Interviewer: The target is pyridoxamine 5'-phosphate oxidase from Streptomyces.

Target sequence: MSRATAELPAATRAFLTSPRTAAFTTLRPDGTPHVTPVRFSFDADTGLVRVTTRAGARKAWNVVAGGSAARVALCQADGFRWVTLEGRAAVTDDPARLAEAVRRYTNRYRAAPPAPPDLVVIEIAVDRVLSLNL

Starting minibinder: MEKSFAVKSAEASPDDGNVIIEFGENIEIISKNGDWGVRIKNGNLDLLRKDFQKLVKKVIKKYAKKKKLTKEEAEEVAREIEEEVEKND

Predicted complex (target, then binder):
């Protein structure tokens, strides 16, 4: 877990600081993929990716329905350069964890995320990193 | 029709009136005596459960007075829930 992200190459870490969106893949209960662009934050020290969303969103439903088996992928690309972060995901509405997600989003994008009343955070424990052309 | 939901007890005994619709490993939609609820088996997600219940309530309005659903009706509810979730991106 921490070994997957603990010693990321400098080029990879630098690429992930760019405040781009990423394609986020979750699996519907029938196993088909759902892919949409998202904003996210990545904490290289803990290996945690955070995606804020609405509780009723397809991506949140997919992660909750998958339970302990919910694997997801998030790919940030810029032309031929890309990094994919893979791991197990869970959803939380814990106020402190939600506040942390908002803080990290704000630091990365220099703007607060949308904050509907049903805001939740998808937390992804990254255990695999893929990249090319960095 | 070939979605990865499962309907249990769609023809629940007349005594119970239960319908259980499962989505993946972790979400259950339970109907008992005309009352509908969402259960999340794993996780401390009280607020998330309530938001899922609001979504289910939108779908089940046309069944609000029925104490018992057939298996076919429960499968239609499951399909409608999936369609409603798809709109909420």
């Amino acid at each position: 877990m921490s070994r997957a992200t603990a010693e990321l190459p400098a080029a990879t870490r630098a690429f992930l600081t760019s405040p781009r969106t990423a394609a986020f893949t979750t699996l519907r209960p029938d196993g088909t993929p759902h892919v949409t662009p998202v904003r996210f934050s990545f904490d290289a020290d803990t290996g945690l990716v955070r995606v804020t969303t609405r509780a009723g969103a397809r991506k949140a439903w997919n992660v909750v329905a998958g339970g302990s088996a919910a694997r997801v992928a998030l790919c940030q690309a810029d032309g031929f350069r890309w990094v994919t972060l893979e791991g197990r995901a869970a959803v939380t509405d814990d106020p402190a964890r939600l506040a942390e997600a908002v803080r990290r989003y704000t630091n990365r994008y220099r703007a607060a995320p949308p904050a509907p009343p049903d805001l939740v955070v998808i937390e992804i424990a990254v255990d695999r990193v893929l990249s090319l052309n960095l | 029709m070939e979605k990865s939901f499962a309907v249990k007890s769609a023809e629940a005994s007349p005594d119970d009136g239960n319908v259980i619709i499962e989505f993946g490993e972790n979400i259950e939609i339970i109907s008992k005596n005309g009352d509908w609820g969402v259960r999340i088996k794993n996780g401390n997600l009280d607020l998330l459960r309530k938001d899922f219940q609001k979504l289910v309530k939108k779908v089940i309005k046309k069944y609000a007075k029925k104490k018992k659903l057939t298996k076919e009706e429960a499968e239609e509810v499951a399909r409608e829930i999936e369609e409603e979730v798809e709109k909420n991106d």

Designer: Every structure and outcome here comes from a prediction model, and nothing is measured.

Interviewer: In the first round, should the binder replacements S4→N and E86→T be avoided?

Designer: Yes, predicted binding drops sharply. The binder's loop residue S4 rests on target P29 and D30, and E86, in its second helix, forms salt bridges with target R28 and R58. The variant has no reliable pose. Threonine cannot pair with arginine by charge, a plausible cause, though S4→N may contribute.

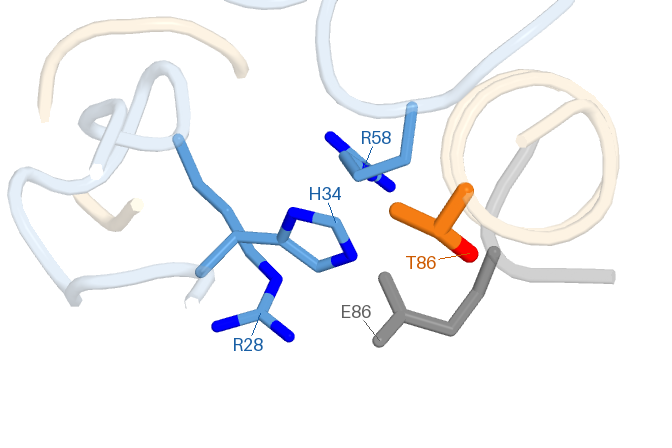
E86→T overlaid on the earlier pose near R28, H34 and R58, with the old side chain gray, the new orange and target residues blue. Here and below, any dashes link polar atoms that lie close in one sampled model; some don't hold up in repeat predictions, and the text doesn't count them.

Interviewer: Is binding worse or better with K8→G and S9→N?

Designer: Neither; the prediction is about the same. These loop positions make no lasting contact with the target before or after, so the starting sequence remains the best design so far.

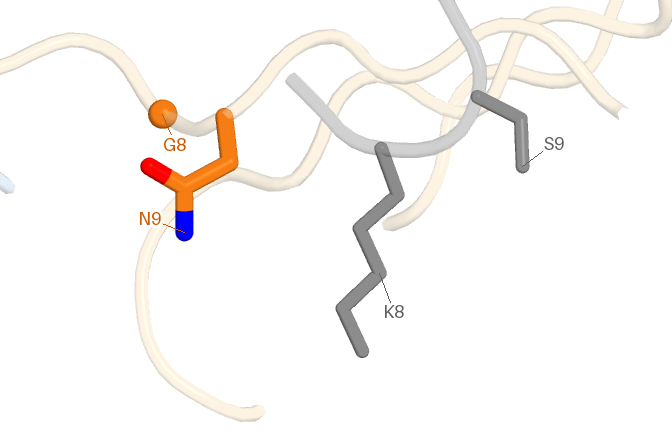
K8→G and S9→N, with the old binder overlaid on the new pose and no target residue near enough to draw.

Interviewer: Would E25→L with E86→D count as affinity maturation?

Designer: No, predicted affinity erodes badly, and the model cannot place the binder with confidence. E25, in a loop, hydrogen-bonds backbone to backbone with target A65. Leucine could in principle keep that bond, and aspartate keeps the charge at 86, so the contacts don't explain this result.

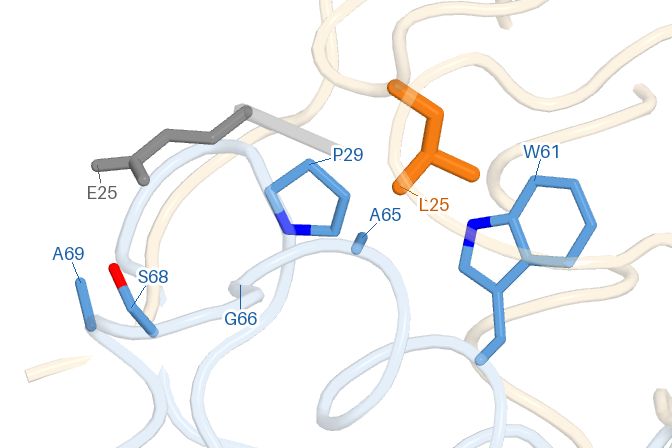
E25→L overlaid on the earlier pose near target A65, G66 and S68.

Interviewer: Do I27→Y and F52→W hurt binding?

Designer: Yes, they are predicted to hurt it greatly. I27, on the second strand, packs against target W61, V64 and A65, while F52, in the first helix, also meets W61. No dependable pose remains, perhaps because larger rings crowd this hydrophobic patch.

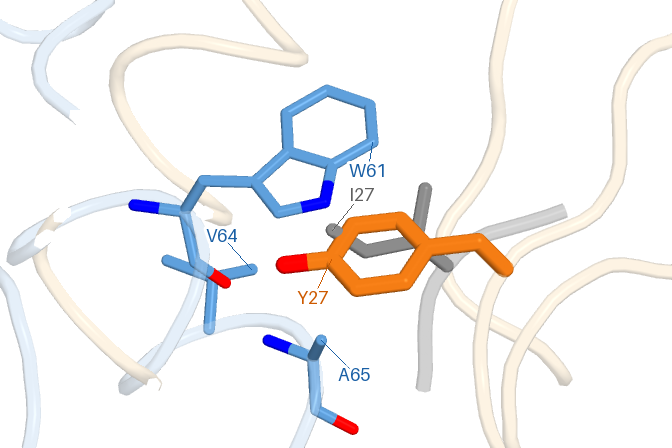
I27→Y overlaid on the earlier pose beside target W61, V64 and A65.

Interviewer: Do N26→R and L47→N impair binding?

Designer: No, modelled binding is left about intact, and the best design so far stands. On the second strand, R26 keeps the backbone bond to target A65 but loses asparagine's bond to the V64 backbone. In the first helix, N47 still touches target D93 but loses its backbone bond there. Those lost bonds seem dispensable here.

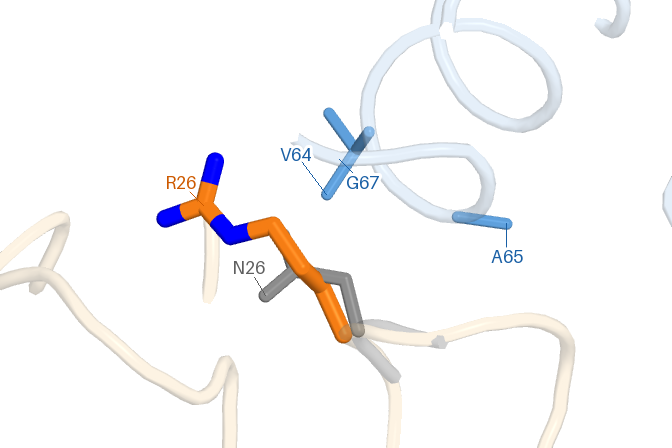
N26→R beside target V64, A65 and G67.

Interviewer: Should E25→K and E86→K be avoided?

Designer: Yes, computed binding falls steeply, with no convincing pose. Each acid becomes a base. Lysine at 86 would face target R28 and R58, likely turning attraction into repulsion, though the replacement at 25 could also matter.

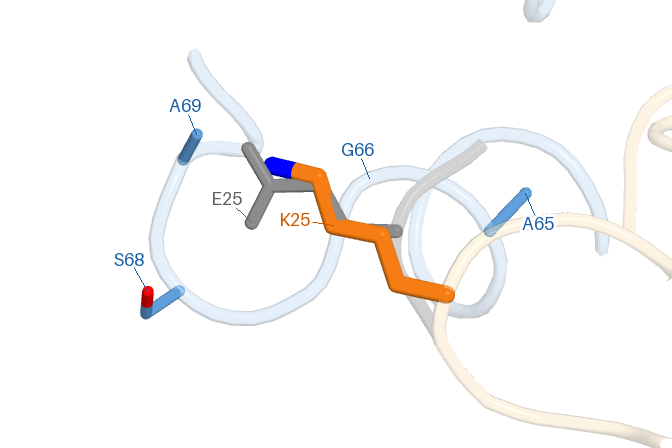
E25→K near target A65, G66, S68 and A69.

Interviewer: Is binding worse or better with N44→D and E86→A?

Designer: Much worse in the prediction, and the binder has no clear placement. Loop residue N44 only grazes target D93, but aspartate would bring a like charge near it. Alanine at 86 gives up the salt bridges. Either could be responsible.

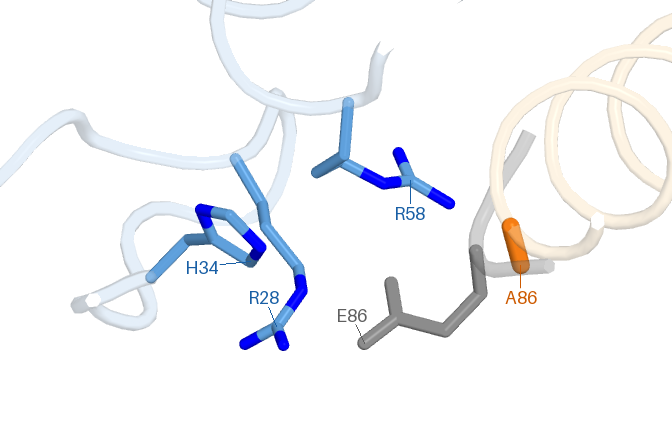
E86→A near target R28, H34 and R58.

Interviewer: Would I27→L with I81→Q mature affinity?

Designer: No, expected affinity erodes heavily, leaving no trustworthy pose. Both isoleucines pack on target W61, I81 from the second helix. Leucine branches differently and glutamine is polar, so the pair may spoil the greasy surface that covers the tryptophan.

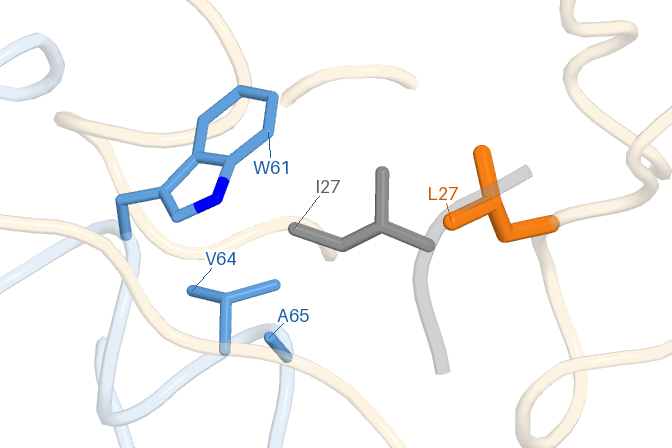
I27→L overlaid on the earlier pose beside target W61, V64 and A65.

Interviewer: Do E25→R and I27→V hurt binding?

Designer: Yes, severely in the model, which cannot settle on a pose. Valine is shorter than isoleucine and may leave a gap against target W61, V64 and A65. Arginine also reverses the charge next to the backbone bond with A65, so the blame is unresolved.

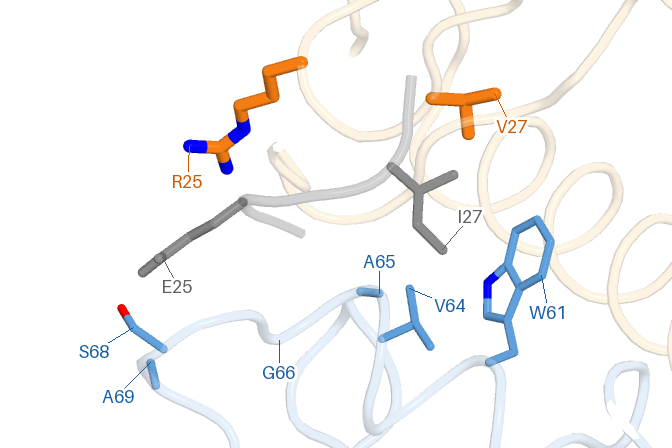
E25→R and I27→V overlaid on the earlier pose near target W61, V64, A65 and S68.

Interviewer: Do E86→W and N88→I impair binding?

Designer: Yes, predicted binding is greatly impaired, and the pose is uncertain. Tryptophan puts a bulky neutral ring where an acid pairs with the target's arginines. N88, in the final loop, only brushes target G56, A57 and R58. Hydrophobic groups seem a poor match for this charged patch.

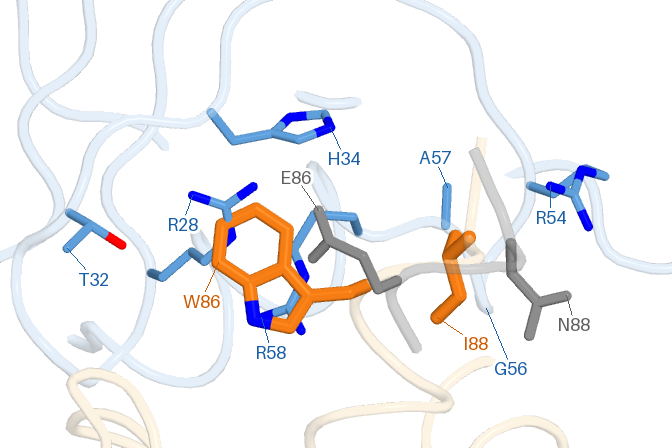
E86→W and N88→I overlaid on the earlier pose near target R28, H34, A57 and R58.

Interviewer: Should N26→Y and F52→I be avoided?

Designer: Yes, modelled binding drops a long way, with no firm pose. Tyrosine cannot copy asparagine's bond to the target's V64 backbone, but arginine loses that bond too and is tolerated. That points tentatively to losing F52's ring against W61, or to tyrosine's shape.

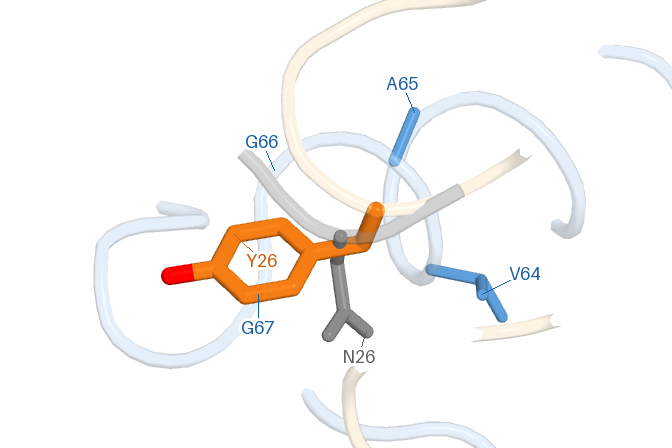
N26→Y beside target V64, A65, G66 and G67.

Interviewer: Is binding worse or better with E25→W and V85→I?

Designer: Far worse, the model predicts, and it finds no reliable placement. V85, in the second helix, packs on target R58 and W61, where an extra carbon may not fit. Tryptophan also adds bulk near A65, and the effects cannot be separated.

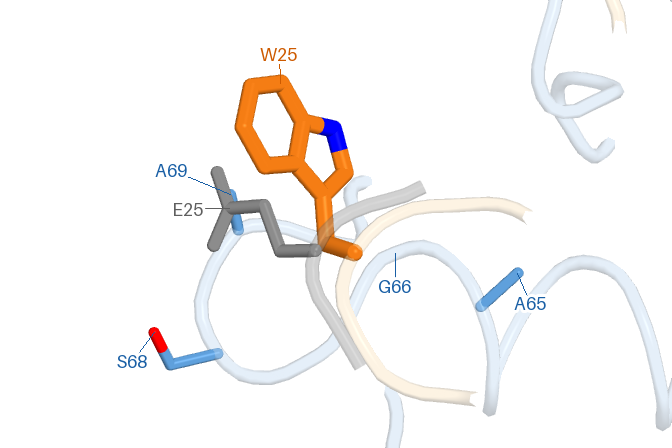
E25→W near target A65, G66, S68 and A69.

Interviewer: Would E86→N with D89→A be an affinity-maturing change?

Designer: No, computed affinity falls sharply, and no credible pose emerges. D89, the binder's last residue, hydrogen-bonds to target H34 and forms a salt bridge with K59. The pair strips out acids facing R28, R58 and K59, which probably removes an electrostatic anchor.

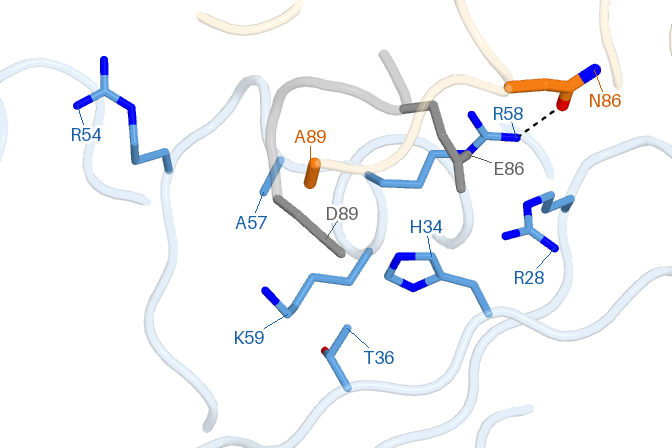
E86→N and D89→A near target R28, H34, R58 and K59.

Interviewer: Do L47→R and E82→Q hurt binding?

Designer: No, predicted binding is essentially unchanged, so neither is carried forward. R47 gains a salt bridge with target D93 and bonds to the backbones of P117 and L119. Q82, in the second helix, keeps its hydrogen bonds to R58 and W61 but loses the salt bridge with R58. Gain and loss may cancel.

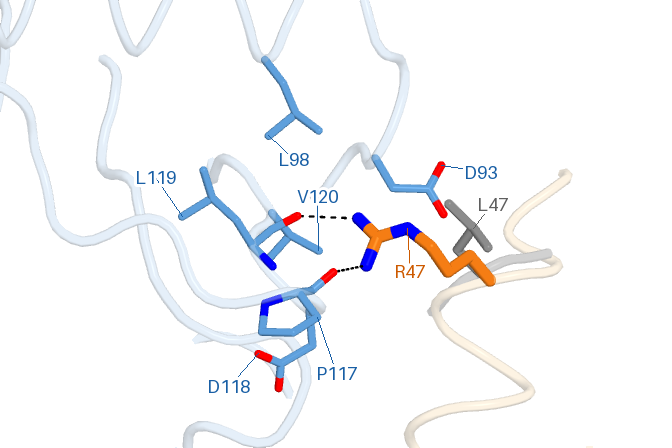
L47→R among target D93, P117, D118 and L119.

Interviewer: Do V7→A and L47→K impair binding?

Designer: No, they greatly improve predicted binding, making this the best design so far. Position 7 is a loop site with no steady contact either way. K47 gives up leucine's contacts with target D93 and hydrogen-bonds to the P117 backbone. Binder D51 no longer sits near the like charge of target D118, and F23 and E82 now pack on P29. Lysine plausibly suits this acidic region, though V7→A may share the credit.

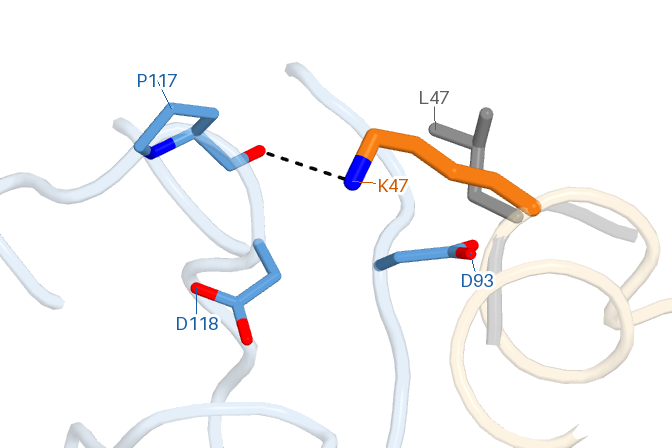
L47→K near target D93, P117 and D118.

Interviewer: Building on that design, should S9→N and N26→G be avoided?

Designer: Yes, expected binding drops steeply, and the pose becomes unreliable. S9→N is tolerated in an earlier round, so suspicion falls on glycine. It removes the side chain lying against target A65 and G67, and may loosen the strand that bonds to A65.

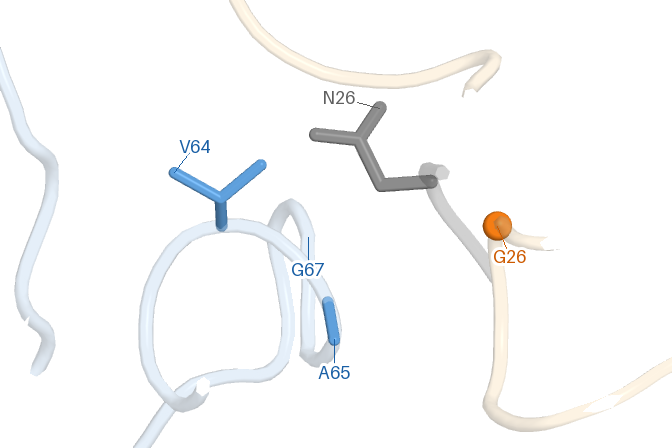
N26→G beside target V64, A65 and G67.

Interviewer: Is binding worse or better with L45→A and E86→K?

Designer: Much worse by prediction, with no secure pose. Loop residue L45 now only skims target V91, T92 and D93. Lysine facing R28 and R58 is the likelier cause, although alanine could weaken the binder's own packing.

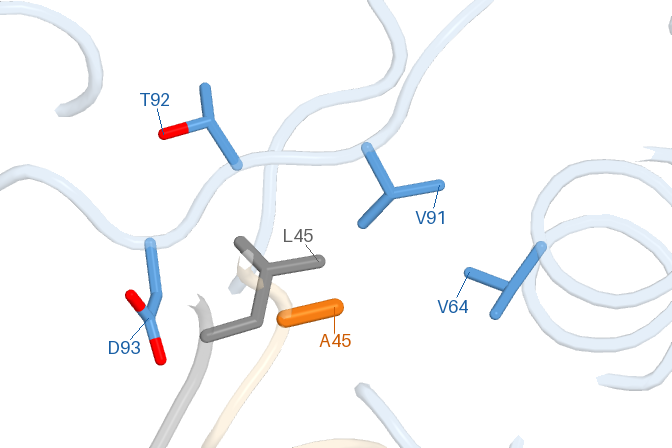
L45→A near target V64, V91, T92 and D93.

Interviewer: Would D51→A with E86→D mature affinity?

Designer: Yes, predicted affinity improves, and both are kept. A51, in the first helix, packs on target A55 as aspartate does, without carrying a charge near D118. D86 preserves the salt bridges with R28 and R58. Binder E25 gains a hydrogen bond to target S68, and K47 takes over the backbone bond to D93 from L48. Neither replacement is isolated, but D86 being tolerated here suggests that E25→L is the problem in their earlier pairing.

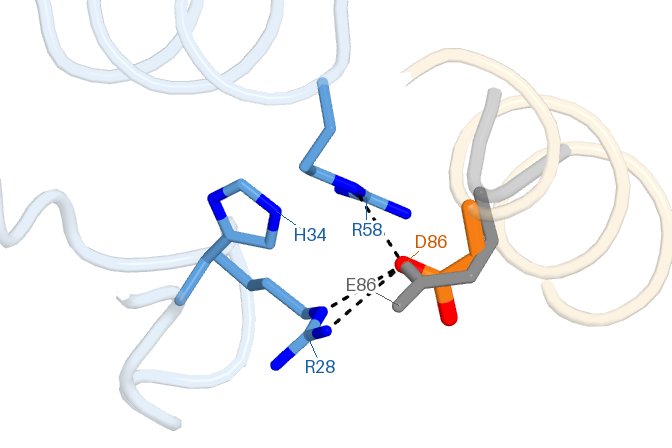
E86→D near target R28, H34 and R58.

Interviewer: Which design is best overall?

Designer: That one, combining V7→A, L47→K, D51→A and E86→D. Its modelled interface is confident, and its predicted binding is far better than at the start.

Final sequence: MEKSFAAKSAEASPDDGNVIIEFGENIEIISKNGDWGVRIKNGNLDKLRKAFQKLVKKVIKKYAKKKKLTKEEAEEVAREIEEEVDKND

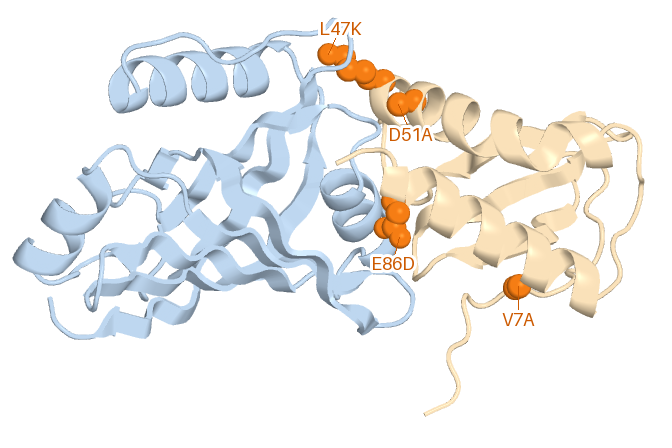
The final complex, with the target pale blue, the binder pale orange and side chains that differ from the start as orange spheres.

Interviewer: What does this target want from a binder?

Designer: The predictions favor a close-fitting hydrophobic surface around target W61, V64 and A65, supplied by binder F23, I27, F52, I81 and V85. Every variant altering 27, 52, 81 or 85 fares badly, even with conservative replacements, though always alongside another change.

They favor acids facing target R28, R58 and K59. Position 86 accepts glutamate or aspartate, while every variant with a neutral or basic residue there loses its pose. E82 and D89 add salt bridges, although glutamine at 82 is tolerated alongside R47.

Binder positions 25 and 26 bond to the backbone of target A65. The predictions favor keeping glutamate at 25 and asparagine at 26, where arginine is tolerated but variants with glycine or tyrosine fare poorly.

Near target D93 and D118, they favor lysine at 47 and a small neutral residue at 51. Overall, they argue against reshaping the packing around W61 or removing the negative charge at 86.